Substitutions in a minibinder against an ABM domain-containing protein

The target was an ABM domain-containing protein from Allomuricauda nanhaiensis.

Target sequence: MKNRVLLILLSVLVGNLACKKPKTNNTMIIEITKFQLKDGVTEDIFNQASLEFNKNYCSRCEGLVRRHLVKTDNGYMDIFLWKSREHVEKVQETFMQDEDAMKFASMIDTVGFEMKNYEAVGIYNFNN

Starting binder sequence: DEDLAELFDEFLKSEEGEEIVEEAVEALDEYAGDPDKRKIFTDGFILYMVIEFDEFIEEKEKQ

Here is the predicted structure of the unmutated complex.
């Protein structure tokens, strides 16, 4: 009696684990954030923080392929290319624990902040 | 608005939200006695919460 209940519970657990991870498409992800800096954050301060963020955090992010930090008319756009959605999700689980990542985030005005992830249906690189 | 406040309360009570808050408390405890690090963390945490809450809303809307 007890052994049958345990086997049922284990079978449900194993079945849930097997169904929880369907075949992931290895589609790459383009993450785009748009933002302005908080009042009092100069471009020089932000650029230095961006270099430290890139050196100490981004360089160690599994699956991060490319980053472009863009200055726009009203602020900045940060564009990341990731190997998969799973890599983006893992970074978000650990981002808050990294001092350089949080320092970078601390300079961003939450008013007007936008972040969107796009499935990259084509990535084209050239050595012209 | 009132619907957004209800959704935020639901987010905070979710498994993910409880984990995020627990990690934030641990980080703030680690930075006890360092007001500069606490301020940097707190400012960054606000943005982190905006990101995570927006994702929670998007997932909610797919249901």
């Amino acid at each position: 009696m007890k052994n049958r209940v345990l086997l049922i519970l284990l079978s449900v657990l194993v079945g849930n684990l097997a169904c929880k991870k369907p075949k992931t498409n290895n589609t790459m992800i383009i993450e785009i954030t748009k933002f302005q800096l908080k009042d009092g954050v100069t471009e020089d301060i932000f650029n230095q923080a961006s270099l430290e963020f890139n050196k100490n955090y981004c360089s160690r992010c599994e699956g991060l392929v490319r980053r472009h930090l863009v200055k726009t008319d009203n602020g900045y756009m940060d564009i990341f290319l990731w190997k998969s959605r799973e890599h983006v999700e893992k970074v978000q689980e650990t981002f808050m624990q990294d001092e350089d990542a949080m320092k970078f985030a601390s300079m961003i005005d939450t008013v007007g902040f936008e972040m969107k992830n796009y499935e990259a249906v084509g990535i084209y690189n050239f050595n012209n | 608005d009132e619907d957004l406040a209800e959704l935020f309360d639901e987010f905070l009570k979710s498994e993910e939200g409880e984990e995020i808050v627990e990690e934030a408390v641990e980080a703030l405890d680690e930075y006890a006695g360092d007001p500069d690090k606490r301020k940097i963390f707190t400012d960054g945490f606000i943005l982190y919460m905006v990101i995570e809450f927006d994702e929670f809303i998007e997932e909610k809307e797919k249901q």

All structures were computed, so every effect on binding is a prediction rather than a measurement.

Binding to the target with valine in place of Tyr48 and alanine in place of Ile51, both in binder helix 3, was predicted to improve. Valine kept the tyrosine's packing against target Phe95 and Met96 but lost its hydrogen bond to the Gln92 backbone, while alanine retained target Phe113 and gave up Met115. Binder Glu52 gained a hydrogen bond to target Gln92, though binder Glu23 and Tyr31 lost contacts. Smaller side chains may have let the helix settle more comfortably. The pair became part of the parent sequence, the best design so far.

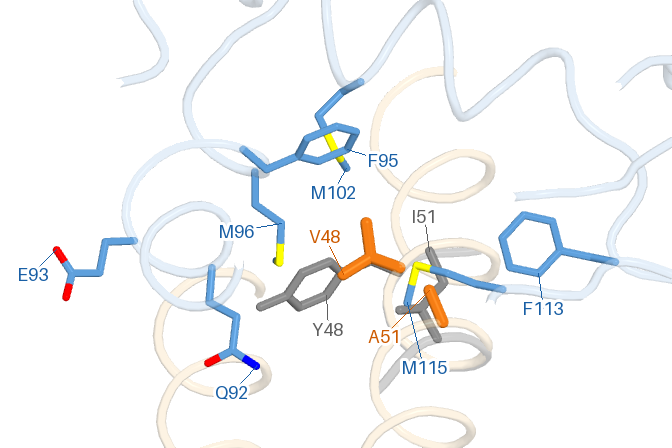
Valine at 48 and alanine at 51 near target Phe95, Met96, Phe113 and Met115, with old side chains gray, new ones orange and target residues blue. Only one of the repeated predictions is pictured each time, with dashes for its possible hydrogen bonds; the text follows the consensus of the predictions, so the two can differ.

The next variant had isoleucine in place of Lys37 and tyrosine in place of Phe41, and its predicted binding was far weaker than the parent's. No reliable complex emerged. In helix 3, the lysine had formed a salt bridge with target Glu99, and the phenylalanine had rested on target Met96 and Met102. Losing the charge pair was a plausible cause, but the substitutions were not separated.

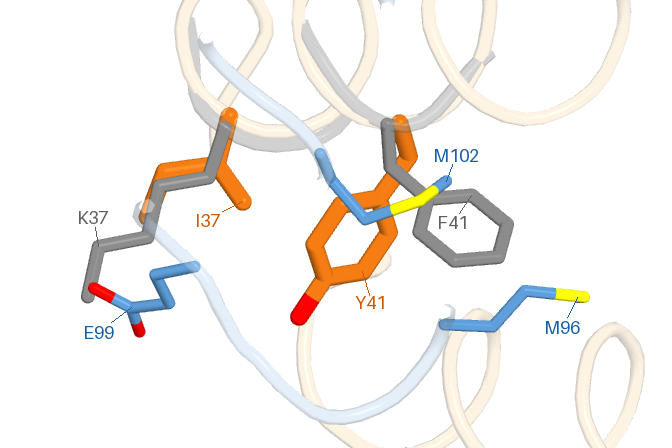
Isoleucine at 37 and tyrosine at 41, overlaid on the parent pose near target Met96, Glu99 and Met102.

Next to the parent sequence, the variant with tryptophan in place of Tyr31 was predicted to bind worse. The tyrosine, in helix 2, had only grazed target Glu99, and the variant's placement was uncertain. So faint a contact did not explain the decline.

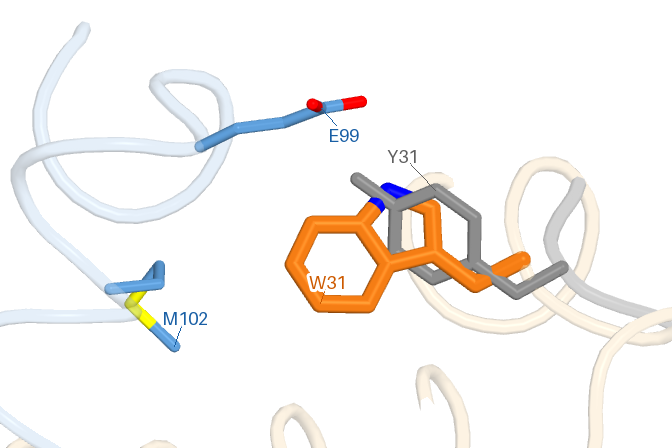
Tryptophan at 31, overlaid on the parent pose near target Glu99 and Met102.

With alanine in place of Glu16 and valine in place of Asp43, modeled binding was severely impaired, and no dependable pose was found. Glu16, in helix 2, had made no lasting contact, whereas Asp43, in helix 3, had paired with target Lys38 and packed against Ser106. Valine cannot form that salt bridge, which made it the likelier culprit.

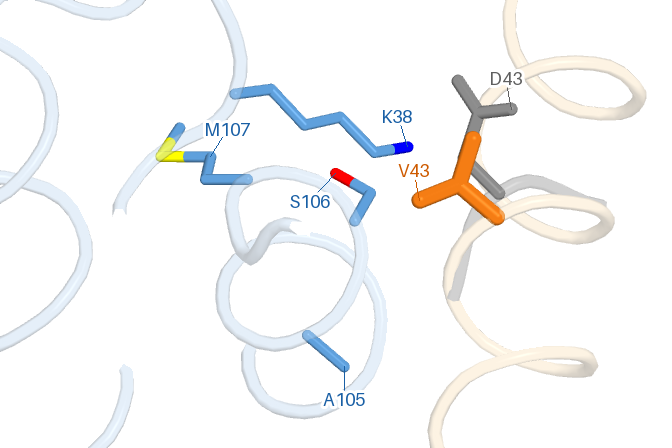
Valine at 43, overlaid on the parent pose near target Lys38 and Ser106.

For the variant with arginine in place of Glu16, computed binding was stronger than the parent's. Unlike the glutamate, arginine reached target Gln92, packing against it and hydrogen bonding to its backbone, while binder Glu52 lost its own bond to that residue. A long side chain tipped with hydrogen bond donors apparently suited the gap from helix 2. Arg16 was carried forward.

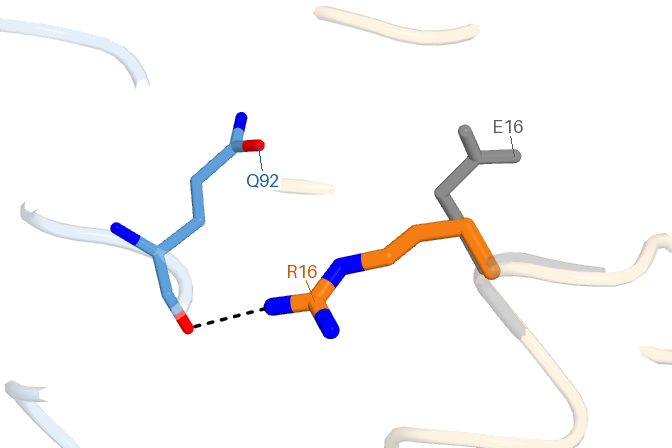
Arginine at 16 beside target Gln92, with the old binder overlaid on the new pose.

Compared with the parent sequence, the variant with alanine in place of Glu26 and glutamine in place of Asp54 was expected to bind better. Position 26, in helix 2, had no persistent target contact in either form. In helix 3, Asp54 had scarcely reached target Phe113, but glutamine hydrogen bonded to the backbone of both Phe113 and Met115. Its longer side chain, with an amide that both donates and accepts, probably suited this stretch of strand, although it was not tested alone. Both substitutions were kept.

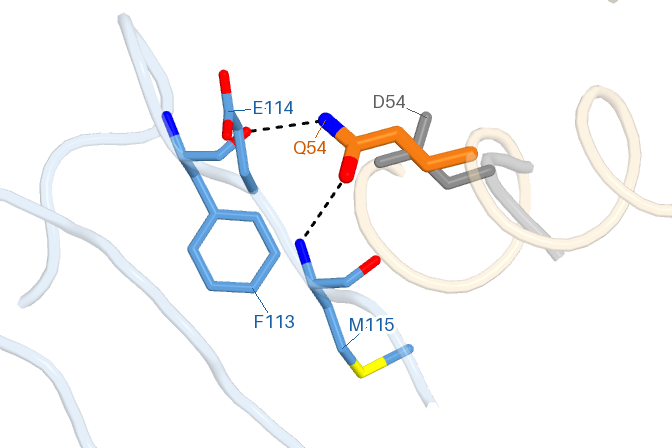
Glutamine at 54 beside target Phe113, Glu114 and Met115.

Binding with threonine in place of Arg16, histidine in place of Lys37 and tryptophan in place of Ile40 was predicted to weaken. Threonine lost the arginine's hold on target Gln92, and histidine reduced the salt bridge with target Glu99 to a hydrogen bond and packing. Tryptophan lay against target Lys103, as isoleucine had. Nearby packing rearranged, but apparently could not offset the two diminished polar contacts.

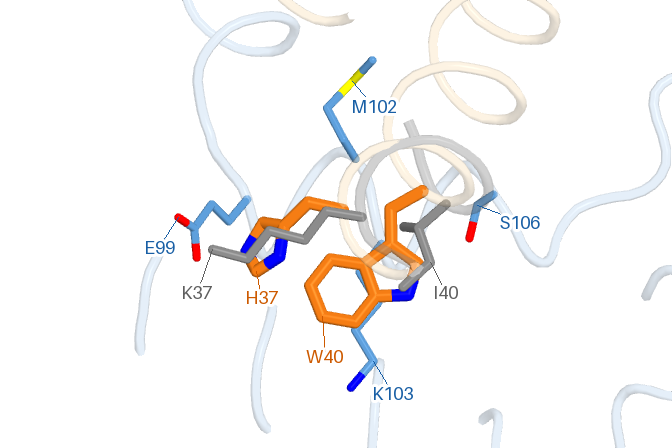
Histidine at 37 and tryptophan at 40 near target Glu99 and Lys103, with the old binder overlaid on the new pose.

The following variant had leucine in place of Phe45 and tyrosine in place of Glu55, both in helix 3, and its modeled binding was on par with the parent's. Leucine kept target Met96 and added Met102. Tyrosine exchanged a hydrogen bond to target Gln92 for bonds to Arg85 and Glu89, and packed more widely. Binder Glu59 formed a salt bridge with target Arg85, but binder Lys62 brought a like charge close to it. The extra contacts gave no clear advantage, and the parent was retained.

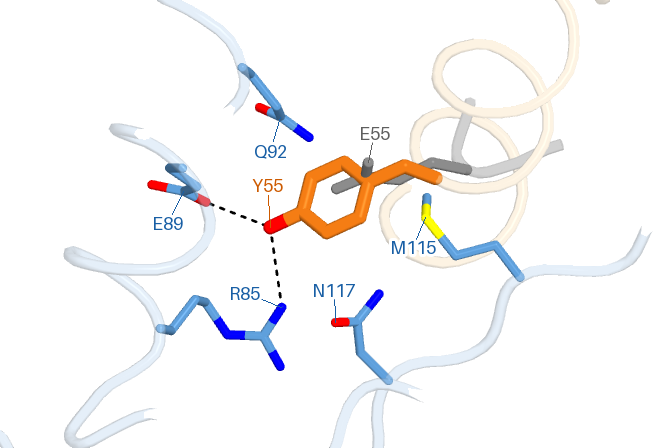
Tyrosine at 55 among target Arg85, Glu89, Gln92 and Asn117.

Against the parent sequence, the variant with tyrosine in place of Asp43, serine in place of Leu47 and phenylalanine in place of Glu58 was predicted to bind far worse. It adopted a different pose. Position 43 left target Lys38 for Leu13, Asn16 and Gln92, and position 47 left a pocket of target Ala105, Ile108, Thr110 and Phe113 for Phe95 and Met96. Position 58, already marginal, made no stable contact. Removing a salt bridge and a hydrophobic anchor together probably unseated helix 3.

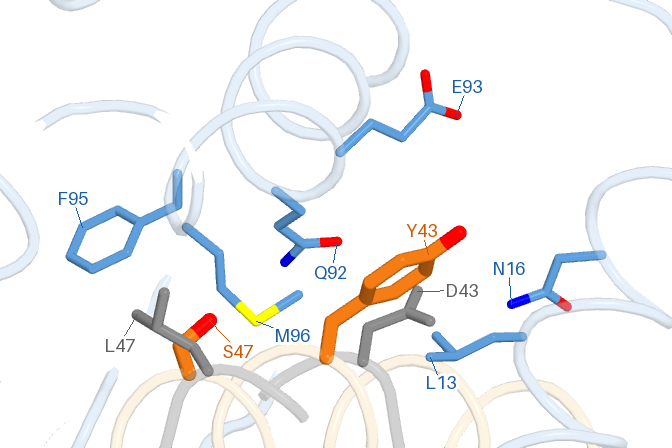
Tyrosine at 43 and serine at 47 near target Leu13, Asn16, Phe95 and Met96, with the old binder overlaid on the new pose.

With aspartate in place of Phe41 and alanine in place of Glu52, predicted binding fell sharply, and the binder could not be placed reliably. Alanine removed the side chain that had leaned on target Gln92. Aspartate put a negative charge where a ring had covered target Met96 and Met102, close to acidic Glu99, which seemed the more serious mismatch.

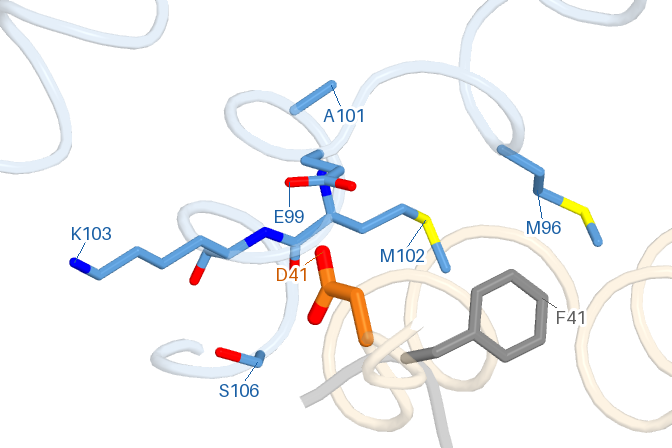
Aspartate at 41, overlaid on the parent pose near target Met96, Glu99 and Met102.

In the variant with lysine in place of Glu55, computed binding was stronger than the parent's. The hydrogen bond to target Gln92 dwindled to a glancing contact. Binder Ile40 and Phe45 gained packing against target Met102, and binder Phe41 moved from Met96 to Glu99. A positive charge near target Glu89 may have helped, but no salt bridge appeared and the local contacts did not explain the gain. Lys55 joined the parent sequence.

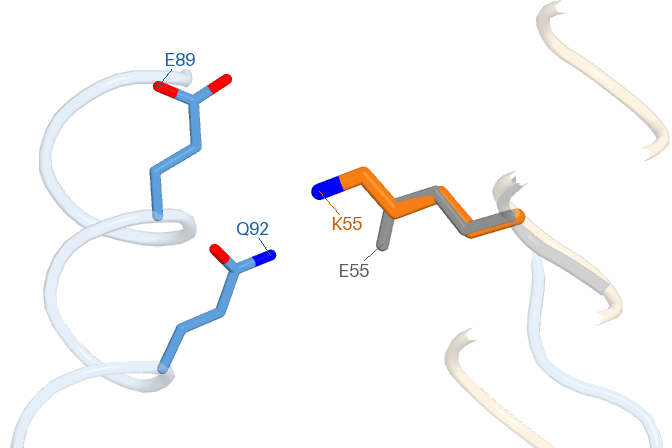
Lysine at 55 near target Glu89 and Gln92, with the old binder overlaid on the new pose.

Beside the parent sequence, the variant with glutamine in place of Glu23 was predicted to bind about equally well. This helix 2 position kept its packing against target Met96 but lost a hydrogen bond to Gln97, and the pose shifted. Neither that bond nor the charge seemed essential. The parent stayed as it was.

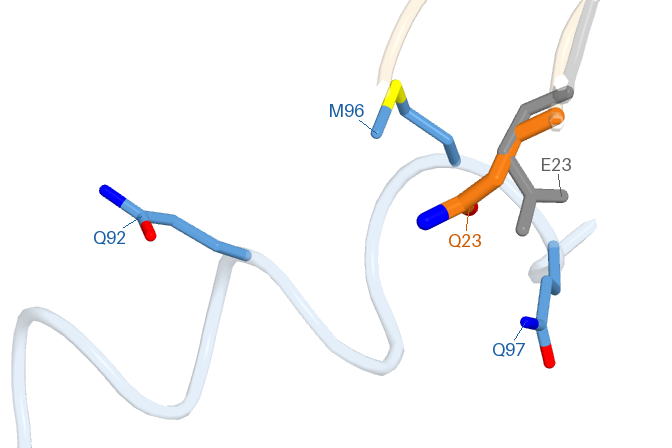
Glutamine at 23 near target Met96 and Gln97.

Binding with glutamine in place of Arg16, isoleucine in place of Glu22 and tryptophan in place of Gly44 was predicted to be greatly impaired. The model gave no trustworthy pose. Arg16 had packed against target Gln92, and Glu22 had made no regular contact. Gly44, in helix 3, had sat just within reach of target Met102, Ala105 and Ser106, where a bulky indole would probably clash, though the three effects could not be disentangled.

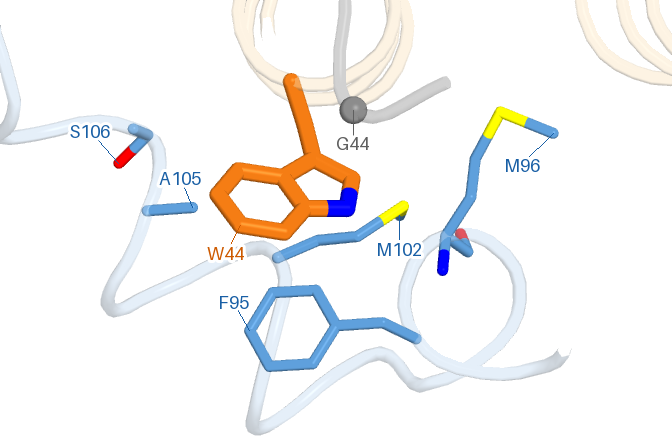
Tryptophan at 44 near target Met102, Ala105 and Ser106.

Another variant had leucine in place of Ile20, tyrosine in place of Phe41 and alanine in place of Ile46, and its modeled binding was stronger than the parent's. Tyrosine kept target Met102, packed against Met96 in place of Glu99, and hydrogen bonded to the Met96 backbone. Leucine loosened helix 2's contact with Met96, position 46 still only brushed target Thr110, and binder Ile40 and Phe45 withdrew from Met102. The new hydroxyl was a plausible, unproven source of the gain. Its fit here also suggested that the earlier variant containing it had suffered mainly from losing Lys37. All three substitutions were carried forward.

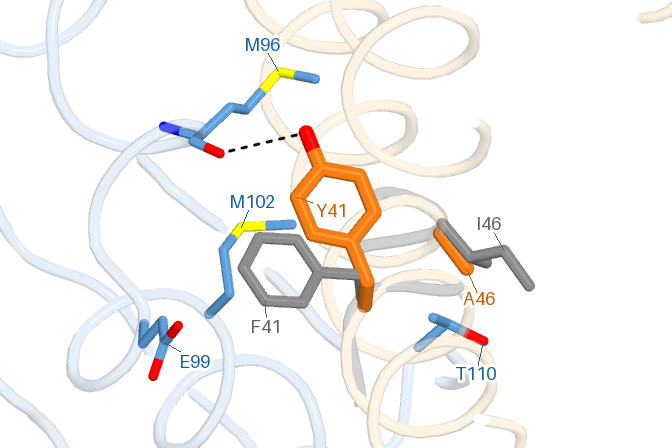
Tyrosine at 41 and alanine at 46 near target Met96, Met102 and Thr110.

Relative to the parent sequence, the variant with tyrosine in place of Lys37, glutamine in place of Asp43 and methionine in place of Leu47 was expected to bind far worse. No convincing complex formed. Neutral side chains ruled out the salt bridges to target Glu99 and Lys38, while flexible methionine replaced the leucine in the hydrophobic pocket. Any of these could have contributed.

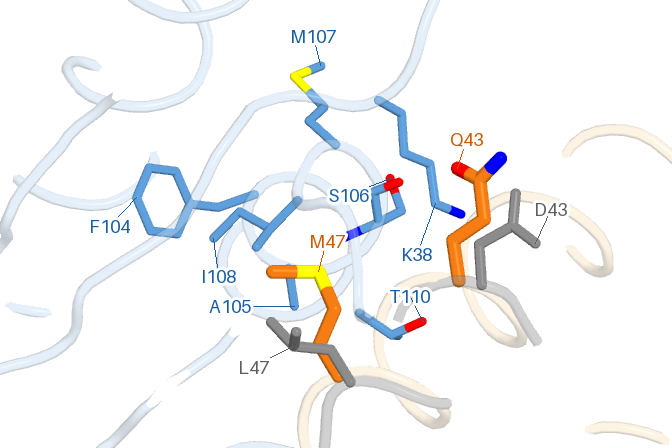
Glutamine at 43 and methionine at 47, overlaid on the parent pose near target Lys38, Ala105, Ile108 and Thr110.

With glycine in place of Leu47 and isoleucine in place of Val50, computed binding was much reduced. Glycine barely reached target Thr110, abandoning Ala105, Ile108 and Phe113, while isoleucine kept the valine's contacts with Thr110 and Phe113. Small gains at binder Glu23 and Val48 did not compensate. The emptied pocket, and glycine's tendency to destabilize helices, offered the likeliest explanation.

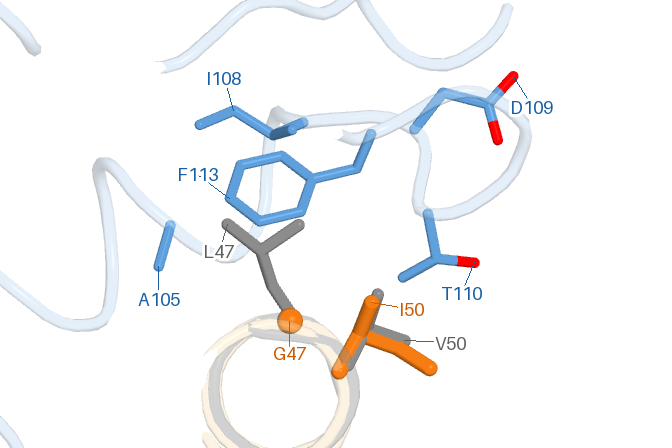
Glycine at 47 and isoleucine at 50 near target Ala105, Ile108, Thr110 and Phe113.

For the variant with isoleucine in place of Val50, leucine in place of Ala51 and alanine in place of Glu52, predicted binding was far weaker than the parent's. Leucine touched target Phe113 and Met115, as alanine had, but position 50 lost Phe113 and position 52 lost its faint contact with Gln92. Binder Leu47 also lost target Thr110, and binder Gln54 lost its bond to the Met115 backbone. Added bulk may have pushed helix 3 away from the strand.

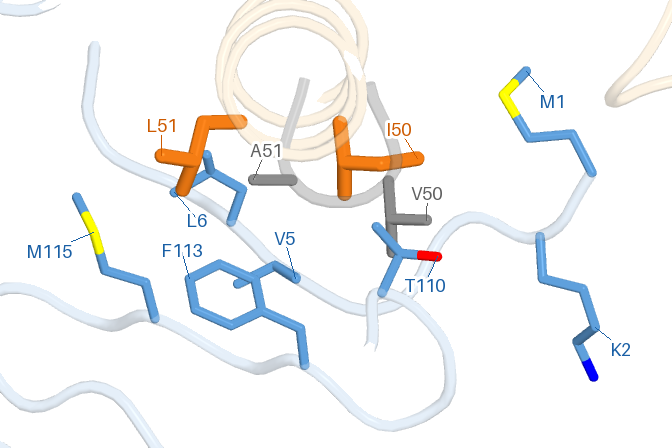
Isoleucine at 50 and leucine at 51 near target Thr110, Phe113 and Met115.

The best design overall was the variant that introduced Leu20, Tyr41 and Ala46, on top of Arg16, Ala26, Val48, Ala51, Gln54 and Lys55. It was predicted to bind far better than the starting binder, with a confidently modeled interface.

Final binder sequence: DEDLAELFDEFLKSERGEELVEEAVAALDEYAGDPDKRKIYTDGFALVMVAEFQKFIEEKEKQ

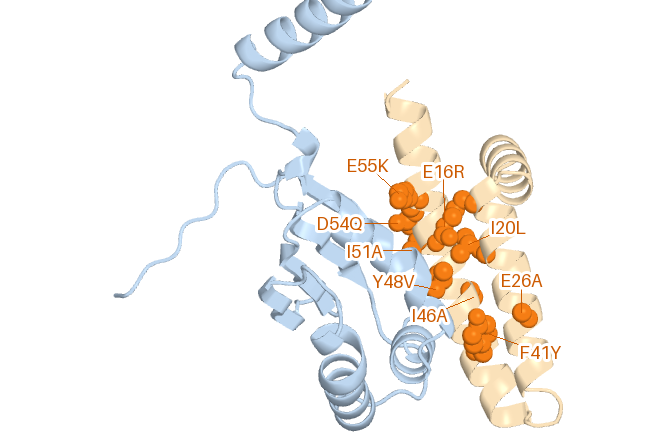
The whole final complex, with the target pale blue, the binder pale orange and side chains that differ from the start as orange spheres.

The predictions favored an interface carried by binder helix 3, with a hydrophobic center. Leucine at 47 filled the pocket of target Ala105, Ile108, Thr110 and Phe113. Tyrosine at 41, phenylalanine at 45 and valine at 48 covered the patch of target Phe95, Met96 and Met102, while compact valine at 50 and alanine at 51 lay against Phe113. Around this center, the models favored a positive side chain at 37 for target Glu99, a negative one at 43 for target Lys38, and glutamine at 54 for the strand backbone. Arginine at 16, reaching from helix 2 to target Gln92, and lysine at 55 each improved predicted binding on their own.

The predictions argued against removing either salt bridge, shrinking Leu47, putting an acid at 41, or adding bulk at 44, 50 and 51, although each warning rested on variants with several substitutions. Tryptophan at 31 was disfavored by itself.